# A nanobody against a basic, helical face of osmotically inducible protein C

This site on bacterial osmotically inducible protein C poses a mixed chemical problem. Nonpolar side chains lie among flexible lysines and arginines, whose stems are greasy but whose charged tips are costly to pull out of water. All the structures and binding effects described here are computed, not measured.

Target: MMTQRITATWQSNMAFSSDIDGHTVVTDAPESIGGTNSGPSPKKLMMTSLAGCSGIDVAMILGKMRVEVDDFSIEVSGELSDGEPSVYTRMHLRYVFAGKNLPFEKLQRAVQLSQEKYCGVSIMYARIMDISWEIVVKE

Starting nanobody: EVKLVESGGGLVQPGGSLRLSCAASGSISSIIDMGWYRQTPGKQRDLVADILDSGSANYGDSVKGRFTISRDNTKNTVYLQMNSLKPEDTAVYYCYGLDLNIEDYWGQGTQVTVSS

Predicted complex (target, then binder):
């Protein structure tokens, strides 16, 4: 069993700064609710975490499969509940790959492995919301 | 420890055929991608063909239409049928595998020589 720790340190107003493995992340609220928009909204970082975690898996697996892409991005959308607090009830990932003659089935296998086995963020989120994904290939 | 063992290499005349096989042994949970790379002296290993656990195959441009890859998941074995062999196909052929833990494995290589 291993414990991980971060500390979010209040900066001013609604802004908090976290040191994560030597990297600084500032979270804040938008001006519409009294923040200064000095960093991303905390709840949206859940989507960033999902894209990042799965992206690392996919990049690593494709590297091992010798699949070279010209570009790779992950677009995440989240559906919010009506109530208070507003929570994500569904997230959808669009894995966008650019390149010539990309082997679609290898891309799909890499994404499947990330989503089903390796992305801890996706596995955790799938226990409390619907997770879906698709692959888009651009030439 | 996973071990990949190639067989079936040898000397063949241009236009001839060879069948390579590679068996994975050891304590493994699953191999998601298996295949063959080849290397000539002084060059990097080039993809010949690989095949996913789903059966989906991919081929290098220079061998497409001449080589056929297949696998038997129950035996963790991959096969490469090489037809219409050319002198340019002369190389050491290495078996490759990528397991479910994203660890890659390489065989020791088998020599294929296409010479008149």

Numbering runs sequentially along each chain, without an antibody scheme. Swaps are always in the binder, whose binding loops are CDR1, CDR2 and CDR3. Each design builds on the running best, and its swaps carry forward only if it improves on it.

## CDR3 and the target's lysines

We begin with lysine in place of Leu100 and leucine in place of Asp104. Leu100 rests on target Lys117 and hydrogen-bonds through its backbone to Tyr118, while Asp104 pairs with target Lys64. Grafting these swaps onto the starting nanobody loosens its predicted grip. No reliable pose emerges, but making the loop more positive near lysines plausibly causes repulsion.

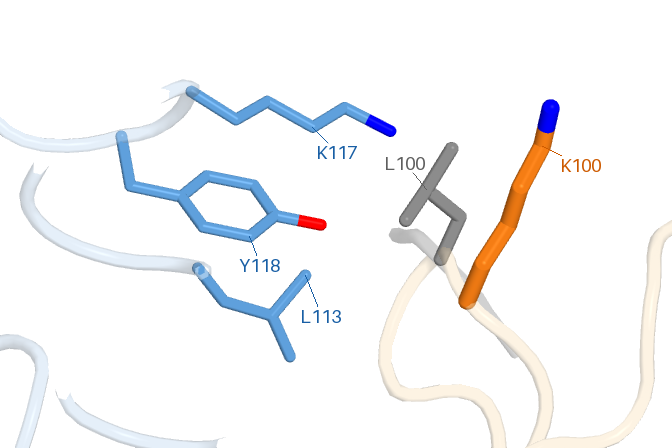
Lysine (orange) in place of Leu100 (gray), with target Leu113, Lys117 and Tyr118 (blue). These views use one predicted model apiece and draw its polar contacts as dashes; some don't hold up in repeat predictions, and the text doesn't count them.

At the same contacts, we next have alanine in place of Leu100 and glycine in place of Asp104. The modelled interface is about as stable as before. Gly104 makes no lasting contact, but the Ala100 backbone bonds to both target Lys117 and Tyr118, which may compensate. The starting design stays.

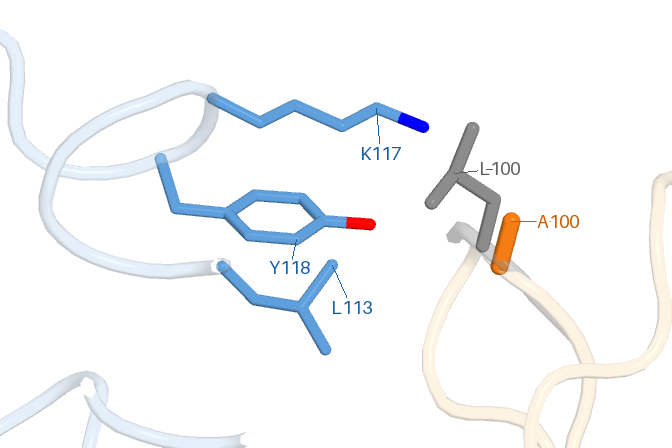
Alanine in place of Leu100, beside target Leu113, Lys117 and Tyr118.

Now take glycine in place of Asp50, arginine in place of Leu98 and serine in place of Leu100. Asp50 forms a salt bridge with target Lys106, and Leu98 lies against target Lys64 and Met65. This variant's predicted grip is far looser. Its pose is uncertain, though losing an acid and two nonpolar contacts while adding positive charge could explain the drop.

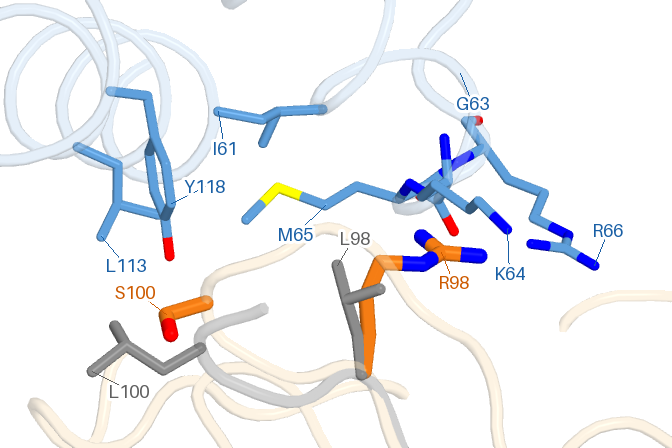
Arginine and serine in place of Leu98 and Leu100, overlaid on the earlier pose near target Lys64, Met65 and Tyr118.

Another design has glutamine in place of Asp50, arginine in place of Asn58 and aspartate in place of Ile102. Near the Asp50 bridge, Asn58 grazes target Pro103 and Lys106, while Ile102 nestles among target Met60, Ile61, Lys64 and Tyr118. Computed engagement wanes sharply, and the model cannot place the binder reliably. Charge in that largely nonpolar patch may be costly, as may arginine near target Lys106.

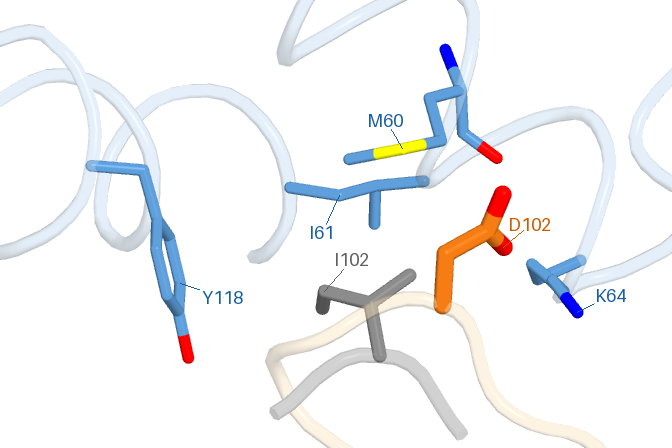
Aspartate in place of Ile102, overlaid on the earlier pose among target Met60, Ile61, Lys64 and Tyr118.

## Around target Lys106 and Leu113

Next come aspartate in place of Asn58, at the edge of target Lys106, and isoleucine in place of Leu100, on target Lys117. This is predicted to be a better binder, and it becomes the running best. Asp58 bridges to target Lys106, Ile100 leans on target Leu113 while keeping its backbone bond, and binder Asn101 gains a hydrogen bond to target Lys117. Either the charge pair or the repacking could be responsible.

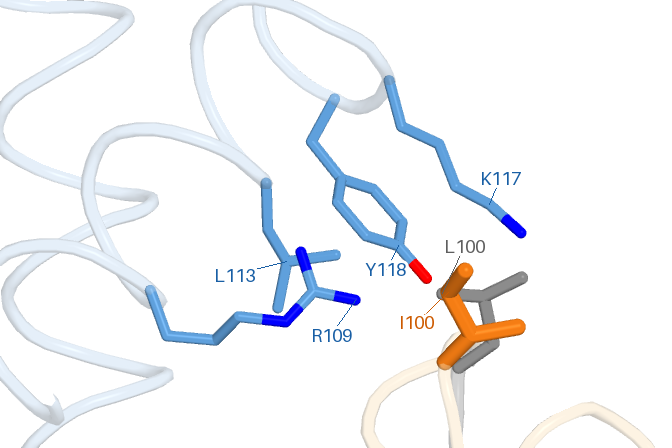
Isoleucine in place of Leu100, with target Arg109, Leu113, Lys117 and Tyr118.

Onto this go threonine in place of Ser30, methionine in place of Asp33 and glutamine in place of Asp104. Ser30 has no persistent contact, and Asp104 pairs with target Lys64. Asp33, originally bridged to target Lys106, now only brushes it and Met65. Predicted affinity rises, so all three carry forward. Thr30 stays free, Gln104 lies along target Lys64 without the bridge, and Met33 settles against target Met65 and Lys106. Trading an underused acid for nonpolar packing may be what helps, though that swap is not isolated.

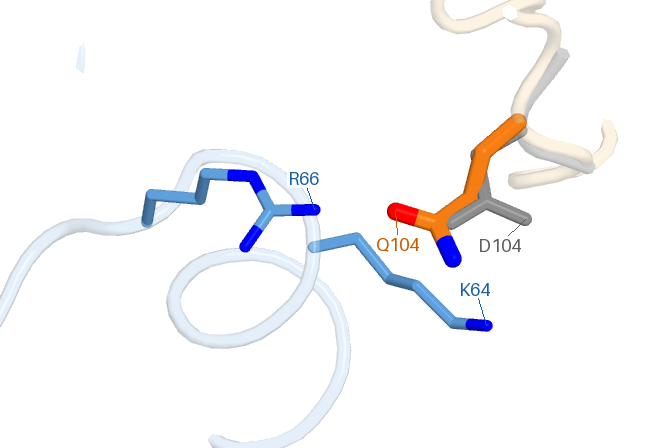
Glutamine in place of Asp104, beside target Lys64 and Arg66.

## The surface around target Glu105 and Arg109

Consider threonine in place of Leu52, lysine in place of Ser56 and aspartate in place of Leu98. Leu52 covers target Glu105 and Lys106, Ser56 meets that same glutamate, and Leu98 covers target Lys64 and Met65. Grafting these onto the running best greatly loosens its modelled grip. There is no trustworthy pose, but stripping two leucines from the interface is a plausible cause.

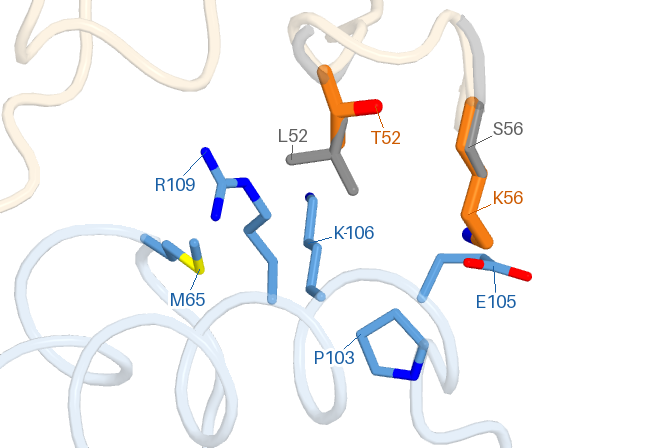
Threonine and lysine in place of Leu52 and Ser56, overlaid on the earlier pose near target Glu105, Lys106 and Arg109.

Then we have tryptophan in place of Ile32, which skims target Met65, Arg109 and Leu113, and asparagine in place of Tyr96, which bonds to the backbone of target Lys64. The interface is predicted to be less stable. Trp32 presses on those three neighbours and target Ile61, and hydrogen bonds appear elsewhere, but Asn96 loses its hold and binder Ser56 and Ile100 shed packing. Asparagine may be too short, or the indole may displace nearby loops.

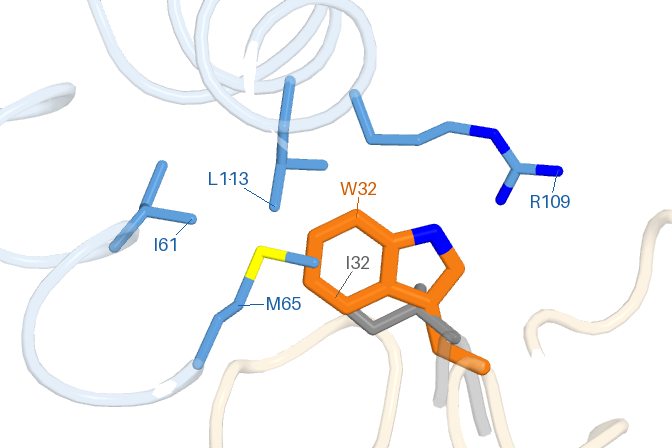
Tryptophan in place of Ile32, with target Ile61, Met65, Arg109 and Leu113.

The next design puts leucine in place of both the lightly engaged Ile32 and Ser56, the neighbour of target Glu105. Its computed grip is much looser. Leu32 contacts target Met65 and Arg109, and Leu56 still meets the glutamate, while binder Ile102 leaves target Met60. These contacts do not explain so large a loss.

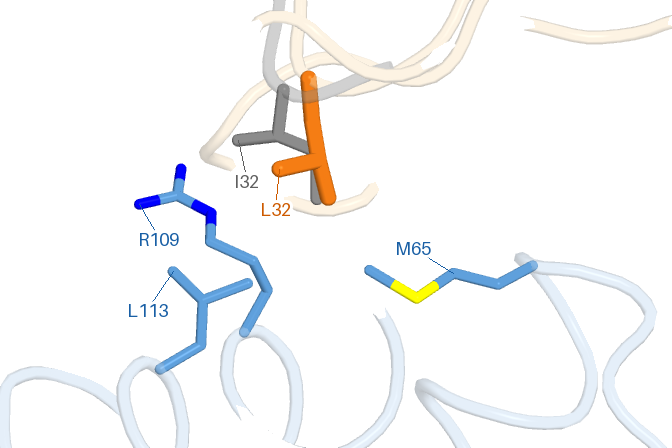
Leucine in place of Ile32, facing target Met65, Arg109 and Leu113.

Now phenylalanine goes in place of Leu52, on target Glu105 and Lys106, and isoleucine in place of Asn101, in marginal contact with target Lys117 and Tyr118. Predicted engagement falls steeply. Phe52 lies against target Met65, Lys106 and Arg109, while Ser56 parts from target Glu105 and Ile100 from target Leu113. The ring may shift how the binder sits, and Ile101 also gives up a polar group near a lysine.

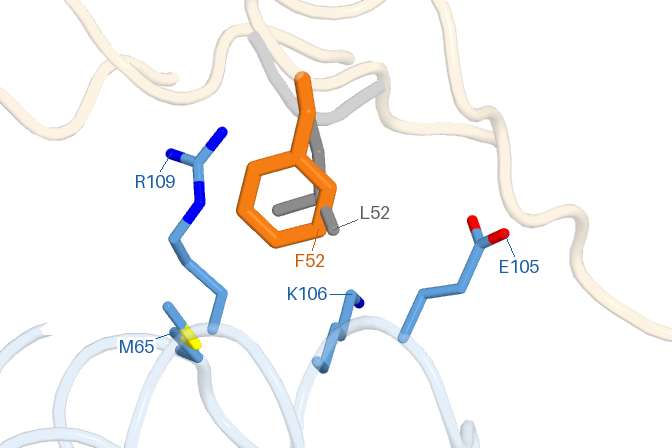
Phenylalanine in place of Leu52, among target Met65, Glu105, Lys106 and Arg109.

## The CDR2 acids

Asp53 and Asp58 pair with target Arg109 and Lys106 respectively. Here glycine goes in place of Asp53, tryptophan in place of Asp58, and aspartate in place of Leu98, over target Lys64 and Met65. This is expected to be a far poorer binder. No dependable pose results, perhaps because two salt bridges and a nonpolar contact are removed together.

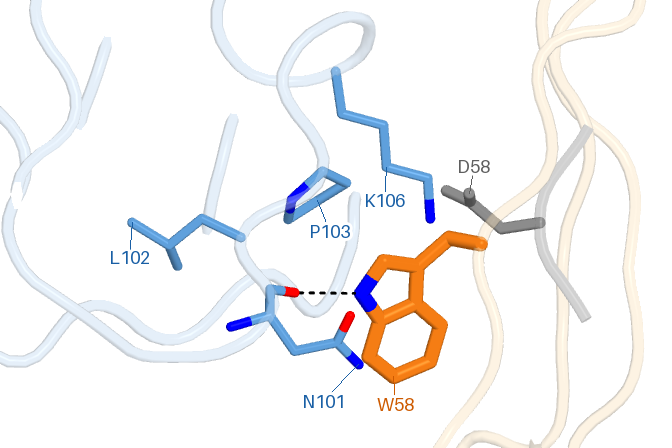
Tryptophan in place of Asp58, near target Pro103 and Lys106.

Next are aspartate in place of Met33 and asparagine in place of Asp58, both reversions at target Lys106, with lysine in place of Ile100, which spans target Leu113 and Lys117. Predicted affinity drops heavily, and the pose is unresolved. The reversions presumably surrender packing and a charge pair, while Lys100 may again repel target Lys117.

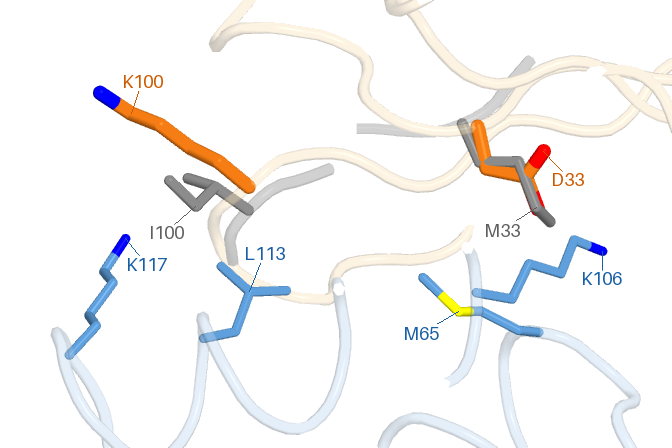
Lysine and aspartate in place of Ile100 and Met33, with target Met65, Lys106, Leu113 and Lys117.

Within CDR2 alone, take glycine in place of Ser56, on target Glu105, and serine in place of Asp58, paired with target Lys106. Adding these to the running best loosens its predicted grip. Gly56 makes a backbone hydrogen bond to the glutamate, but Ser58 hardly reaches the lysine. The new bond probably cannot repay the lost bridge, and glycine may also slacken the loop.

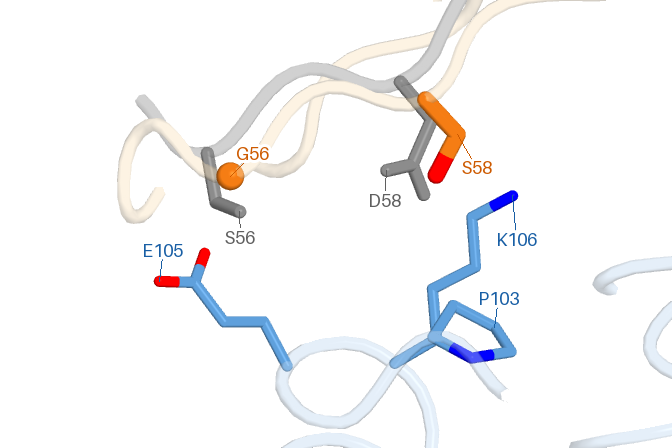
Serine and glycine in place of Asp58 and Ser56, beside target Pro103, Glu105 and Lys106.

## From target Arg66 across to Lys117

Then comes glutamate in place of both Asp53, the partner of target Arg109, and Gln104, which lies on target Lys64. The modelled interface is more stable, and both swaps are kept. Glu53 preserves its bridge, while Glu104 adds one to target Arg66. Binder Tyr96 bonds to that arginine too, and Ser54 to target Glu105, although Tyr37, Leu98 and Ile100 in the binder lose some packing. The added polar pairing plausibly outweighs those losses.

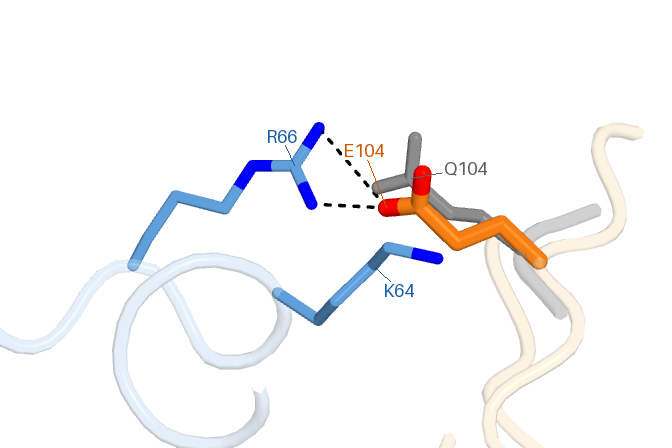
Glutamate in place of Gln104, with target Lys64 and Arg66.

Nearby, asparagine goes in place of Tyr96, bonded to target Lys64 and Arg66, and threonine in place of Leu98, resting on that lysine. This variant's predicted grip is far looser. Asn96 only grazes the arginine, Thr98 has no stable contact, and binder Ile102 and Glu104 each lose an interaction with target Lys64. Binder Tyr37 gains a bond to target Arg66, but the shorter side chains seem to leave CDR3 poorly supported.

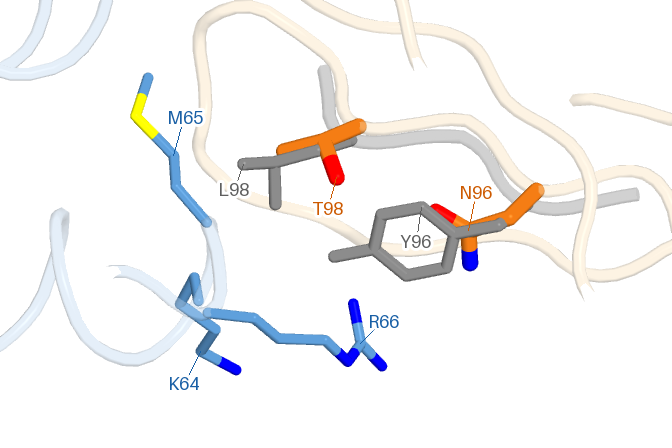
Asparagine and threonine in place of Tyr96 and Leu98, facing target Lys64, Met65 and Arg66.

Another design has leucine in place of Met33, aspartate in place of Asn101 and methionine in place of Ile102. Met33 touches target Met65, Asn101 hydrogen-bonds to target Lys117, and Ile102 occupies the patch around target Ile61. Computed engagement strengthens, and all three carry forward. Leu33 contacts target Met65 and Lys106, Asp101 bridges to target Lys117, and Met102 holds the patch except for target Tyr118. Binder Tyr37 again lies against target Arg66. The new charge pair is an attractive explanation, but packing may contribute.

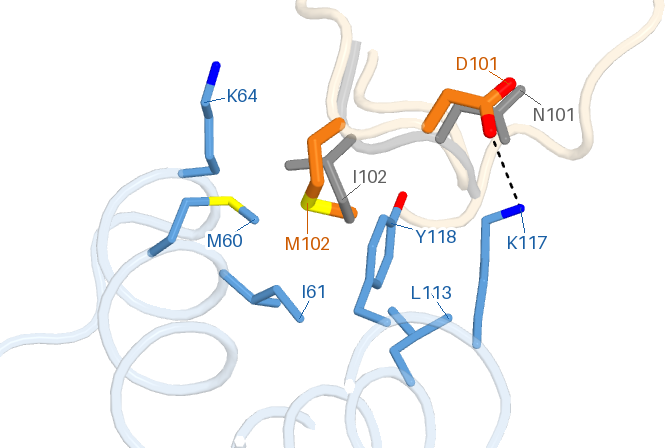
Methionine and aspartate in place of Ile102 and Asn101, with target Met60, Ile61, Lys64 and Lys117.

Now take serine in place of Ile32, still skimming target Met65, Arg109 and Leu113, and glutamate in place of Asp101, paired with target Lys117. The predicted loss of affinity is large. Yet Glu101 keeps the bridge, Ser32 still brushes target Met65 and Arg109, and elsewhere only binder Tyr37 slips off target Arg66. The contacts explain little, although Ile32 might help shape the loops.

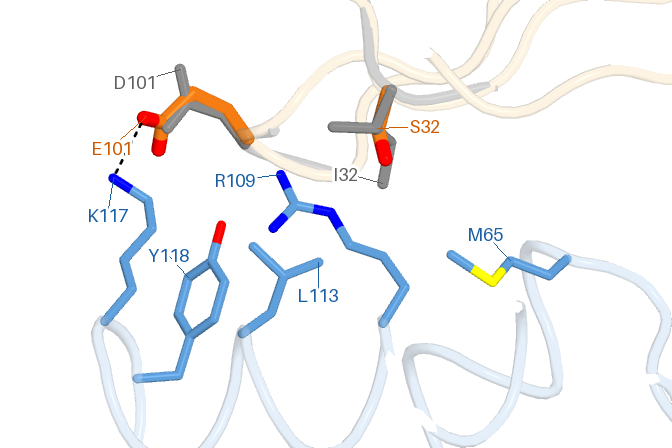
Glutamate and serine in place of Asp101 and Ile32, near target Met65, Arg109, Leu113 and Lys117.

## The whole interface

The best design overall carries Thr30, Leu33, Glu53, Asp58, Ile100, Asp101, Met102 and Glu104. It is predicted to bind far better than the start, with a confidently modelled interface.

Final nanobody: EVKLVESGGGLVQPGGSLRLSCAASGSISTIILMGWYRQTPGKQRDLVADILESGSADYGDSVKGRFTISRDNTKNTVYLQMNSLKPEDTAVYYCYGLDIDMEEYWGQGTQVTVSS

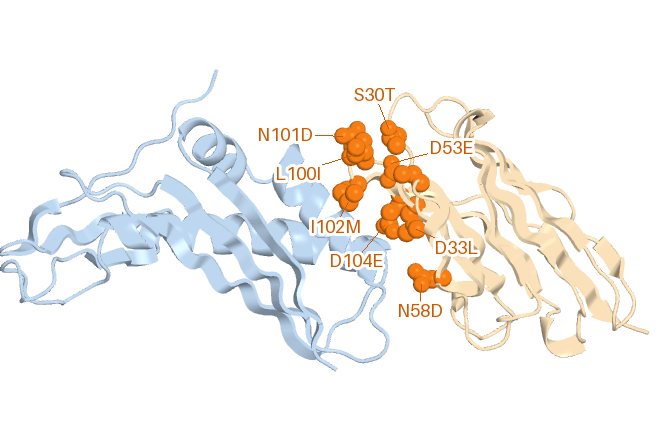
The final complex, target pale blue and binder pale orange, with side chains that differ from the start as orange spheres.

The predictions favor acids matched to the target's basic side chains: Asp50 and Asp58 at target Lys106, Glu53 at target Arg109, Asp101 at target Lys117, and Glu104 at target Lys64 and Arg66. Between these they favor medium-sized nonpolar residues at binder positions 33, 52, 98, 100 and 102, covering the target's methionines, Ile61, Leu113 and lysine stems. They also favor keeping the binder's Tyr96, with its hydrogen bonds, and Ile32, despite its light contact.

Because swaps always come in groups, these preferences remain inferences. The combinations to avoid put positive charge at binder positions 58, 98 or 100, acids at 98 or 102, or aromatic bulk at 32, 52 or 58. Even on this basic face, the predictions favor an acid only where it can meet a charged tip without displacing nonpolar packing.